# Reading a minibinder's interface with FliT

An arginine sits in the middle of our binding site, with an aspartate nearby and hydrophobic side chains on either side. It belongs to the target, the flagellar protein FliT from Paenibacillus, and facing it is the first helix of a 69-residue minibinder. Every structure and outcome here is a prediction, with no measured affinity behind it.

Here is the target: MTIQQILIKLTLLTDQMVDRLSEVTYEELESFTGERELLVQQLLVLQEKPTADEKEQIVSILSYDSLIKSRMEFFKNEASNFLEKQGAIKAQQVAYQTAYIPDSLFIDDRK

Here is the starting binder: SELEGKQIALFLVRAFIRFSEVTLSLAQIAAITKDPKAVAKVLTPEDQAKLDAAKAQEAELEREIAAMQ

In silico complex, binder last:
Amino acid sequence: MTIQQILIKLTLLTDQMVDRLSEVTYEELESFTGERELLVQQLLVLQEKPTADEKEQIVSILSYDSLIKSRMEFFKNEASNFLEKQGAIKAQQVAYQTAYIPDSLFIDDRK
Amino acid sequence: SELEGKQIALFLVRAFIRFSEVTLSLAQIAAITKDPKAVAKVLTPEDQAKLDAAKAQEAELEREIAAMQ
Repeated sequence: MTIQQILIKLTLLTDQMVDRLSEVTYEELESFTGERELLVQQLLVLQEKPTADEKEQIVSILSYDSLIKSRMEFFKNEASNFLEKQGAIKAQQVAYQTAYIPDSLFIDDRK
Repeated sequence: SELEGKQIALFLVRAFIRFSEVTLSLAQIAAITKDPKAVAKVLTPEDQAKLDAAKAQEAELEREIAAMQ
């Protein structure tokens, strides 16, 4: 493929993701990341210098990066919140177990 | 489950790192580096800090998951 053909595919892939960004699952975002990586790897293999118009097309593709990153961060934060909640539940369970001192401590007064 | 939650978190952190590194490769292909202000617009210090933080999170999750197995 030529640089222009790869950039057409990258532009389409990016536009489709951005159009549905609020509706996509984290699995769809990961799949998008993989497809994007394959296309960029094809550009790297060509080792060809893009034209001025092609550089502008790349800059246009990259202009959506902050928006896509924000959506990825949303899913990262959701996972972090889940793990924090799990840690709090576990700590509460340990606290209850510790506060409930077994009757064996009261039994030791028989010694 | 705590293991499943950590595995999902690791999956998401890895996807973020992968996306960010491909962005760097694409920016390099564009030869944007000849103008430092254009590079800073694409690769802000904040974006670099987020990438560094994500790599630290990946390493921590990998250790925690390994310890659970």

Each step edits the template, meaning the best design so far. Edited positions always belong to the binder, and the residues they touch belong to FliT.

## The middle of the first helix

We begin with L26W. The binder's leucine rests against V40, I58 and L62 of the target. The result is a large predicted loss, and the template stays as it is. Tryptophan also reaches target L10, L43 and I61, but binder F19 and T23 lose contacts with the central arginine, R36. The bulky ring probably shifts the helix, so touching more residues need not mean fitting better.

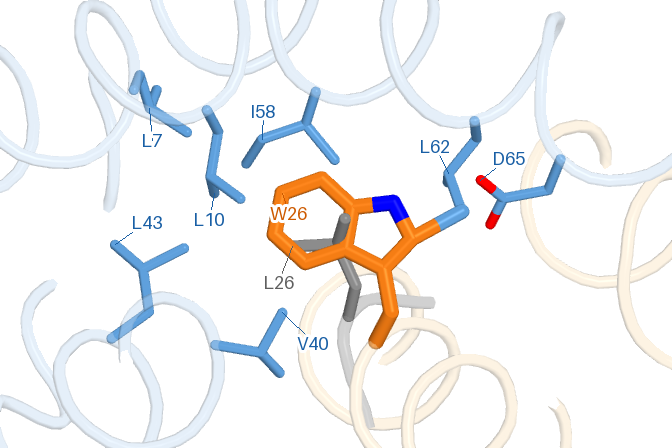
L26W, with the old side chain in gray, the new one in orange, and target residues including V40, I58 and L62 in blue. Here and below, any dashes link polar atoms that lie close in one sampled model; the text follows the consensus of the predictions, so the two can differ.

Next comes T23S, at a threonine that hydrogen-bonds to target R36 and D65 and presses against the aspartate. This edit is predicted to boost binding, and it enters the template. Serine keeps both hydrogen bonds, while binder I8 settles against target Y26. Perhaps the hydroxyl does the useful work and threonine's methyl group crowds this polar spot.

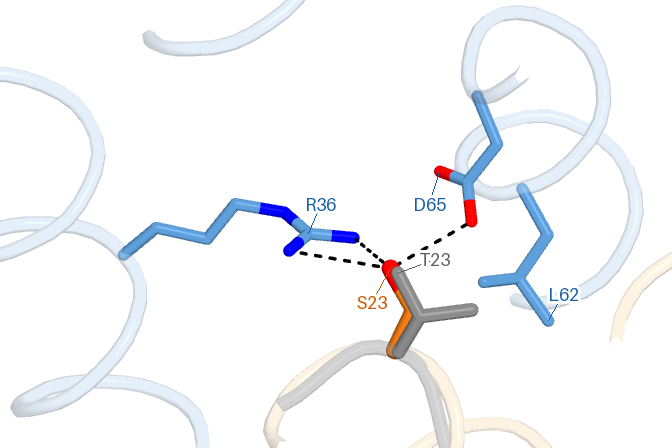
T23S beside target R36, L62 and D65.

Now take A15L+I32E. The alanine touches target E30, and the isoleucine, in the loop after the helix, lies against K49. The pair brings a predicted gain, and we carry both forward. Leucine spreads across target L29, E30, T33 and M72, while glutamate keeps K49 and forms a salt bridge with K55. Fuller packing and charge pairing are both plausible reasons, and this step cannot separate them.

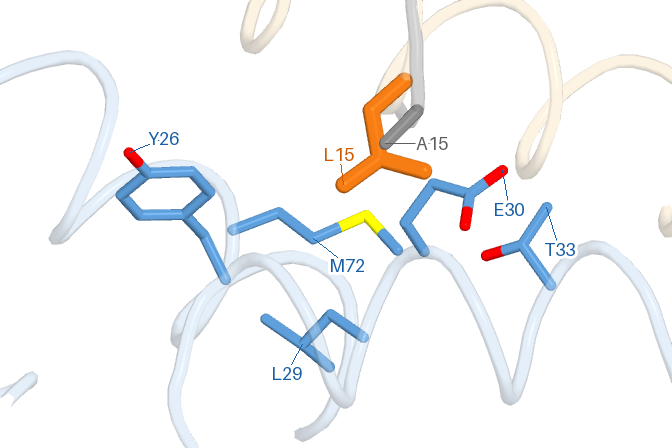
A15L among target Y26, L29, E30, T33 and M72.

## The amino-terminal end and the aromatic core

I8F changes an isoleucine that now only grazes target Y26. Predicted binding holds about level, so we keep isoleucine. The ring lies against target Y26 and A79, while binder F19 loses T33. Extra packing at this edge seems to count for little.

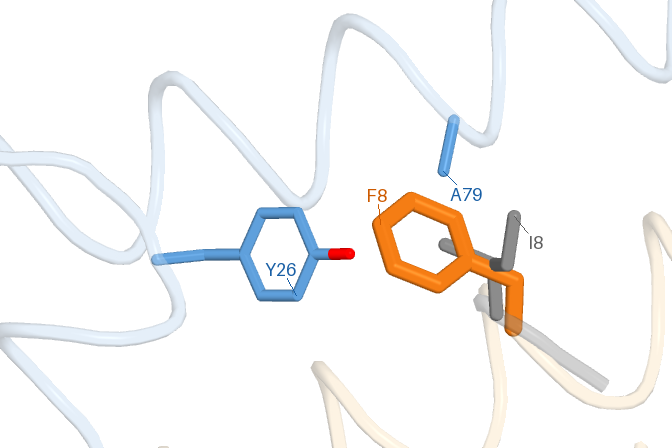
I8F near target Y26 and A79.

F16N+F19E replaces two rings. Binder F16 covers target K69, M72, E73 and K76, and F19 nests among F32, T33, R36, D65, I68, K69 and M72. Together the edits are predicted to diminish binding, and neither stays. Asparagine makes only faint contact. Glutamate gains a salt bridge to R36 and a hydrogen bond to T33, but sits near the like charge of D65. These polar bonds probably cannot repay the lost hydrophobic packing, though we cannot divide the blame between the edits.

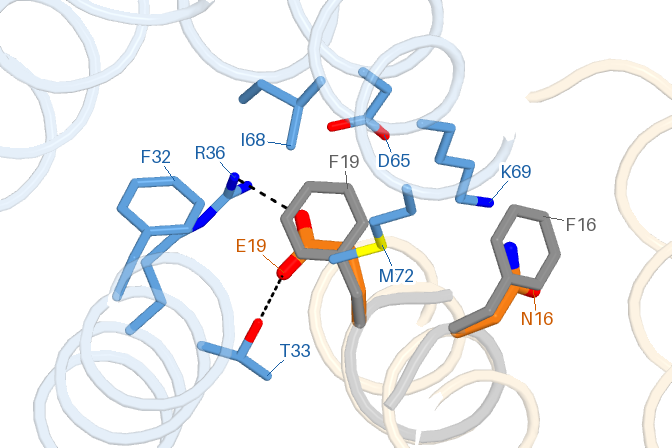
F16N+F19E, with target residues including R36, D65, K69 and M72.

S1Y takes us to the binder's tip, where serine has no lasting contact with FliT. We get a predicted loss, and serine remains. Tyrosine merely brushes target F82 and Q86, and distant binder L26 loses touch with R36. The contacts do not explain this result.

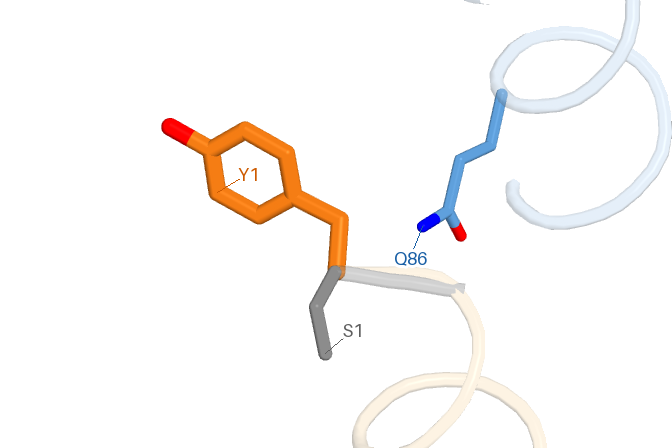
S1Y with target Q86.

In A9F+F19Y, the alanine skims target A79 and L83, and the phenylalanine fills the pocket around F32, I68 and M72. The prediction is essentially unchanged, and the template stands. F9 meets target K76, A79, S80 and L83. Y19 keeps the pocket contacts and adds hydrogen bonds to R36 and D65, but binder F16 and Q57 let go of K76. The pocket appears to accept another aromatic ring, although the two edits could be offsetting each other.

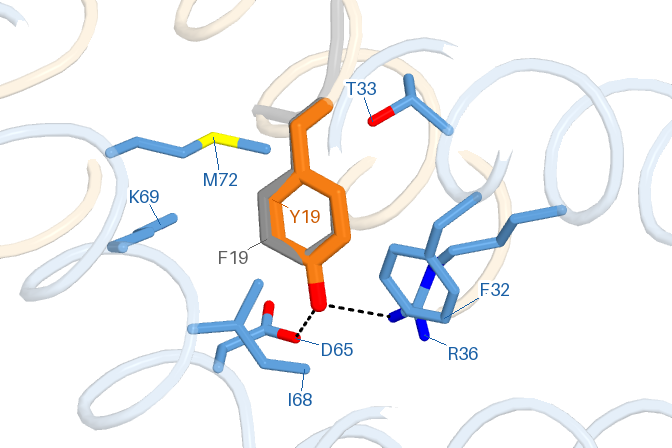
F19Y among target residues including F32, R36, D65, I68 and M72.

## The acidic flank and a neighboring loop

R18W replaces an arginine that forms salt bridges with target E30 and E37 and leans on T33. There is no appreciable predicted change, so arginine stays. Tryptophan lies over T33, G34 and E37 and hydrogen-bonds to E37, which may make up for the missing charge pairs.

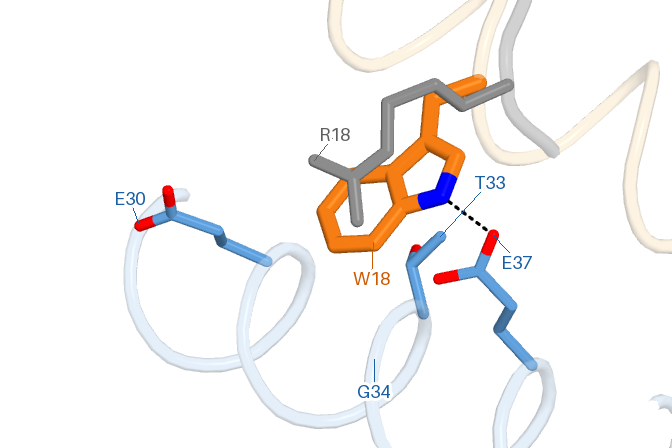
R18W facing target E30, T33, G34 and E37.

L43F alters a binder loop residue that has no consistent partner on the target. Here we see a predicted gain, and F43 joins the template. The ring makes only glancing contact with target K69, and binder F16, F19 and L26 each give up a contact, so the interface offers no clear explanation. One possibility is that the larger side chain improves the binder's own packing.

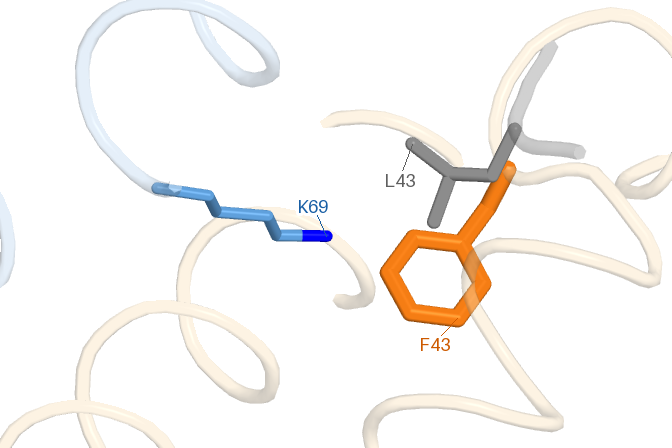
L43F near target K69.

## Along the hydrophobic face

Consider S20Q+L26Y. The serine just reaches target K69, and the leucine sits on V40, I58 and L62. This combination is predicted to diminish binding, and we leave it behind. Glutamine rests on K69, while tyrosine extends to L10 and L43 and hydrogen-bonds to the backbone of R36 and V40. Meanwhile, binder V22 loses V40 and S23 loses its hydrogen bond to R36. The resemblance to L26W suggests that a large ring disturbs its neighbors, though S20Q may contribute.

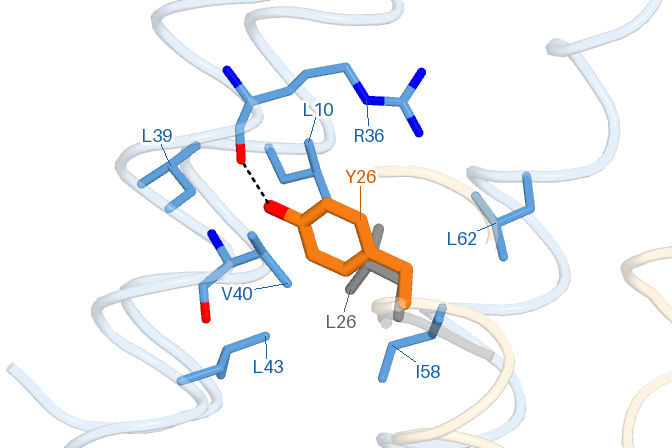
L26Y, with target residues including L10, R36, V40, I58 and L62.

With L15P+F19R, we edit the leucine spanning target L29, E30, T33 and M72, along with the phenylalanine in the central pocket. The outcome is a predicted loss, and the template is retained. Proline touches only target Y26 and E30. Arginine pairs with D65 but gives up F32, R36 and I68. Either edit could be responsible, since proline tends to disrupt a helix and a charge is costly to bury.

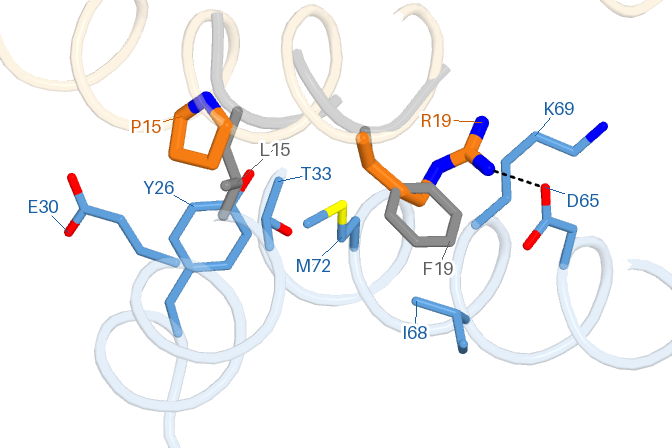
L15P+F19R beside target residues including Y26, E30, D65 and M72.

## Around the rim

G5D+Q57E introduces two acids. The glycine lies just within reach of target F82 and L83, and the glutamine, on the third helix, hydrogen-bonds to K76. Predicted binding scarcely moves, and neither edit is kept. Aspartate contacts F82, and glutamate forms a salt bridge with K76. At the rim, water may compete well enough that a new charge pair adds little.

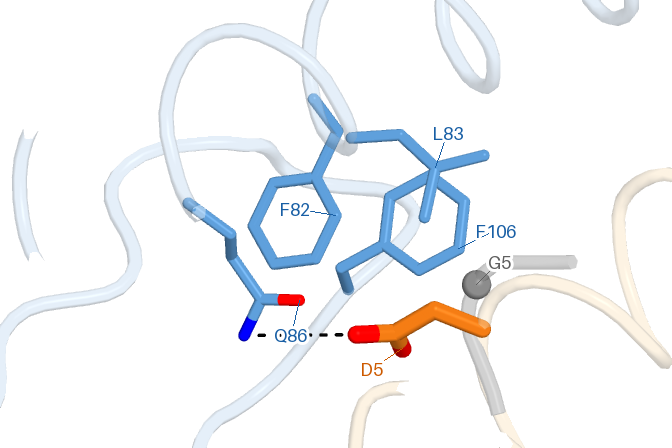
G5D with target F82, L83, Q86 and F106.

I8F+R18K combines an isoleucine that currently has no stable target contact with the arginine bridging E30 and E37. The predicted result is a tie, leaving the template alone. Phenylalanine again finds target Y26 and A79, while lysine holds T33 and E37 but lacks the bridge to E30. Since I8F alone made little difference earlier, that bridge is probably dispensable.

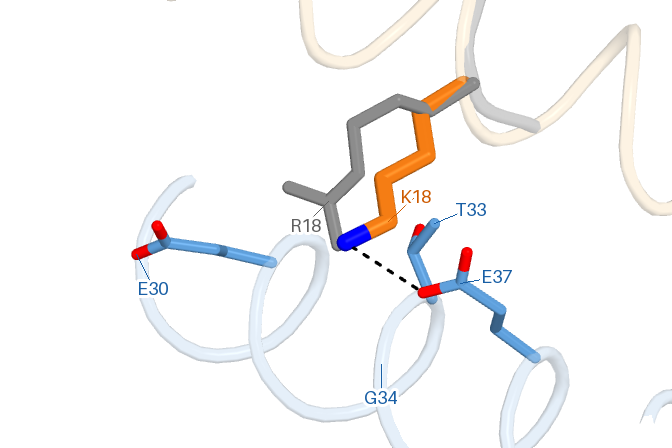
R18K opposite target E30, T33, G34 and E37.

Q57L exchanges the glutamine bonded to target K76 for a nonpolar side chain. The edit is predicted to be roughly neutral, and glutamine stays. Leucine finds no regular partner on FliT, which suggests that the hydrogen bond contributes little.

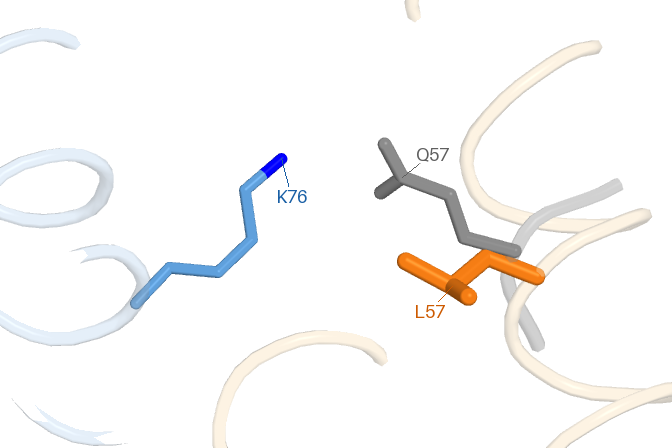
Q57L with target K76.

## The central contacts

L15N changes the leucine lying across target L29, E30, T33 and M72. We find neither a predicted gain nor a loss, and keep leucine. Asparagine retains E30 and T33 and hydrogen-bonds to the threonine. A polar contact can apparently stand in for some packing here, which cautions us against crediting the earlier A15L+I32E result to hydrophobicity alone.

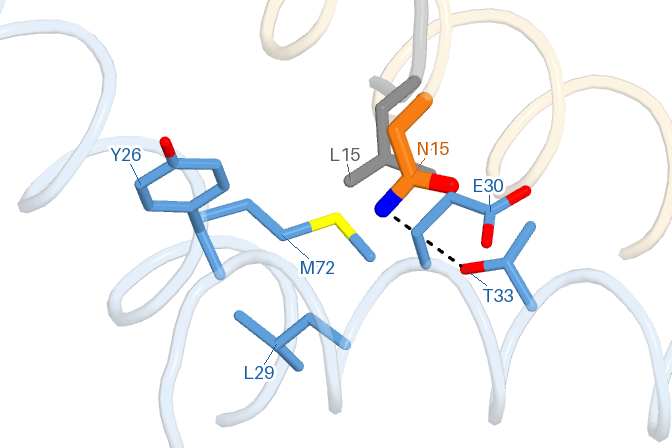
L15N among target Y26, L29, E30, T33 and M72.

F16Y adds a hydroxyl to the ring resting on target K69, M72 and E73. Modelled binding remains much the same, so phenylalanine stays. Tyrosine preserves those contacts and reaches K76. The shared ring probably does most of the work.

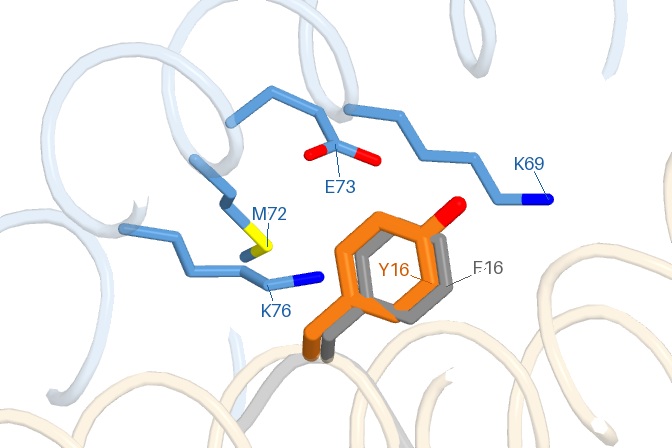
F16Y against target K69, M72, E73 and K76.

L26M returns us to the leucine on target V40, I58 and L62. It leaves predicted binding about where it was and is not adopted. Methionine keeps these partners and adds R36 and I61, with binder S23 still bonded to R36. A flexible chain can presumably adapt to a space that rigid rings strain.

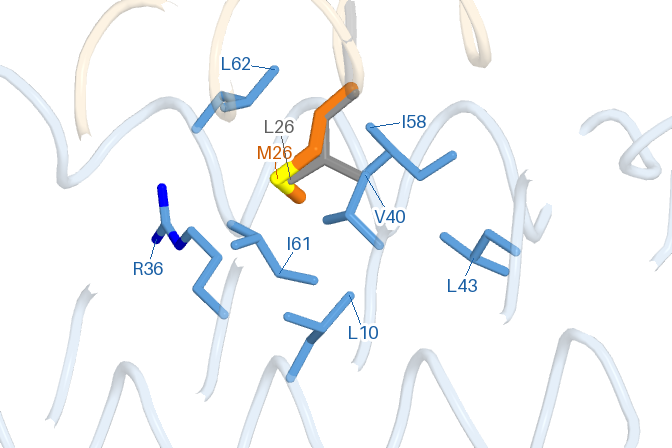
L26M among target residues including R36, V40, I58, I61 and L62.

## The whole interface

The best design carries A15L+T23S+I32E+L43F. It shows a large predicted gain over the start, and its interface is modelled with confidence.

Its sequence is: SELEGKQIALFLVRLFIRFSEVSLSLAQIAAETKDPKAVAKVFTPEDQAKLDAAKAQEAELEREIAAMQ

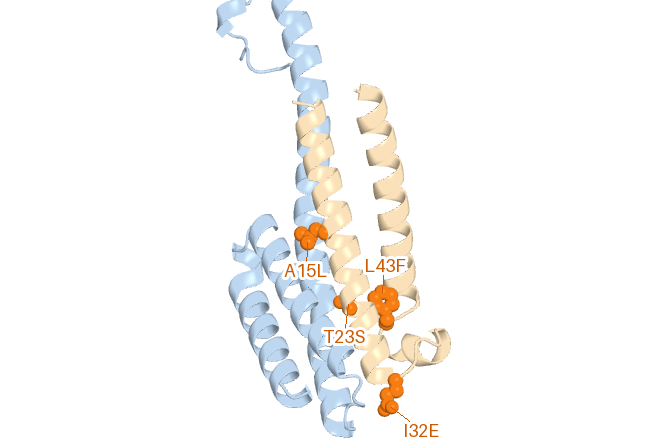
The final complex, with the target in pale blue, the binder in pale orange, and side chains that differ from the start as orange spheres.

So what does FliT want from a binder? The predictions favor a helix with a continuous hydrophobic face. Binder F11 and L12 anchor one end, and V22, I29 and A30 extend the face toward the other, although none of these is varied here. In the middle, they favor aromatic rings at positions 16 and 19, serine at 23 to meet target R36 and D65, and leucine or methionine at 26.

Around that core, the favored design has leucine at 15, where asparagine does about as well, together with glutamate at 32 near target K55 and phenylalanine at 43. Positions 8, 18 and 57 tolerate the alternatives tried. The predictions argue against large rings at 26 and tyrosine at 1. From paired edits, they also warn against a charge at 19, asparagine at 16 and proline at 15. Above all, they favor preserving the fit around the target's central arginine over simply adding contacts.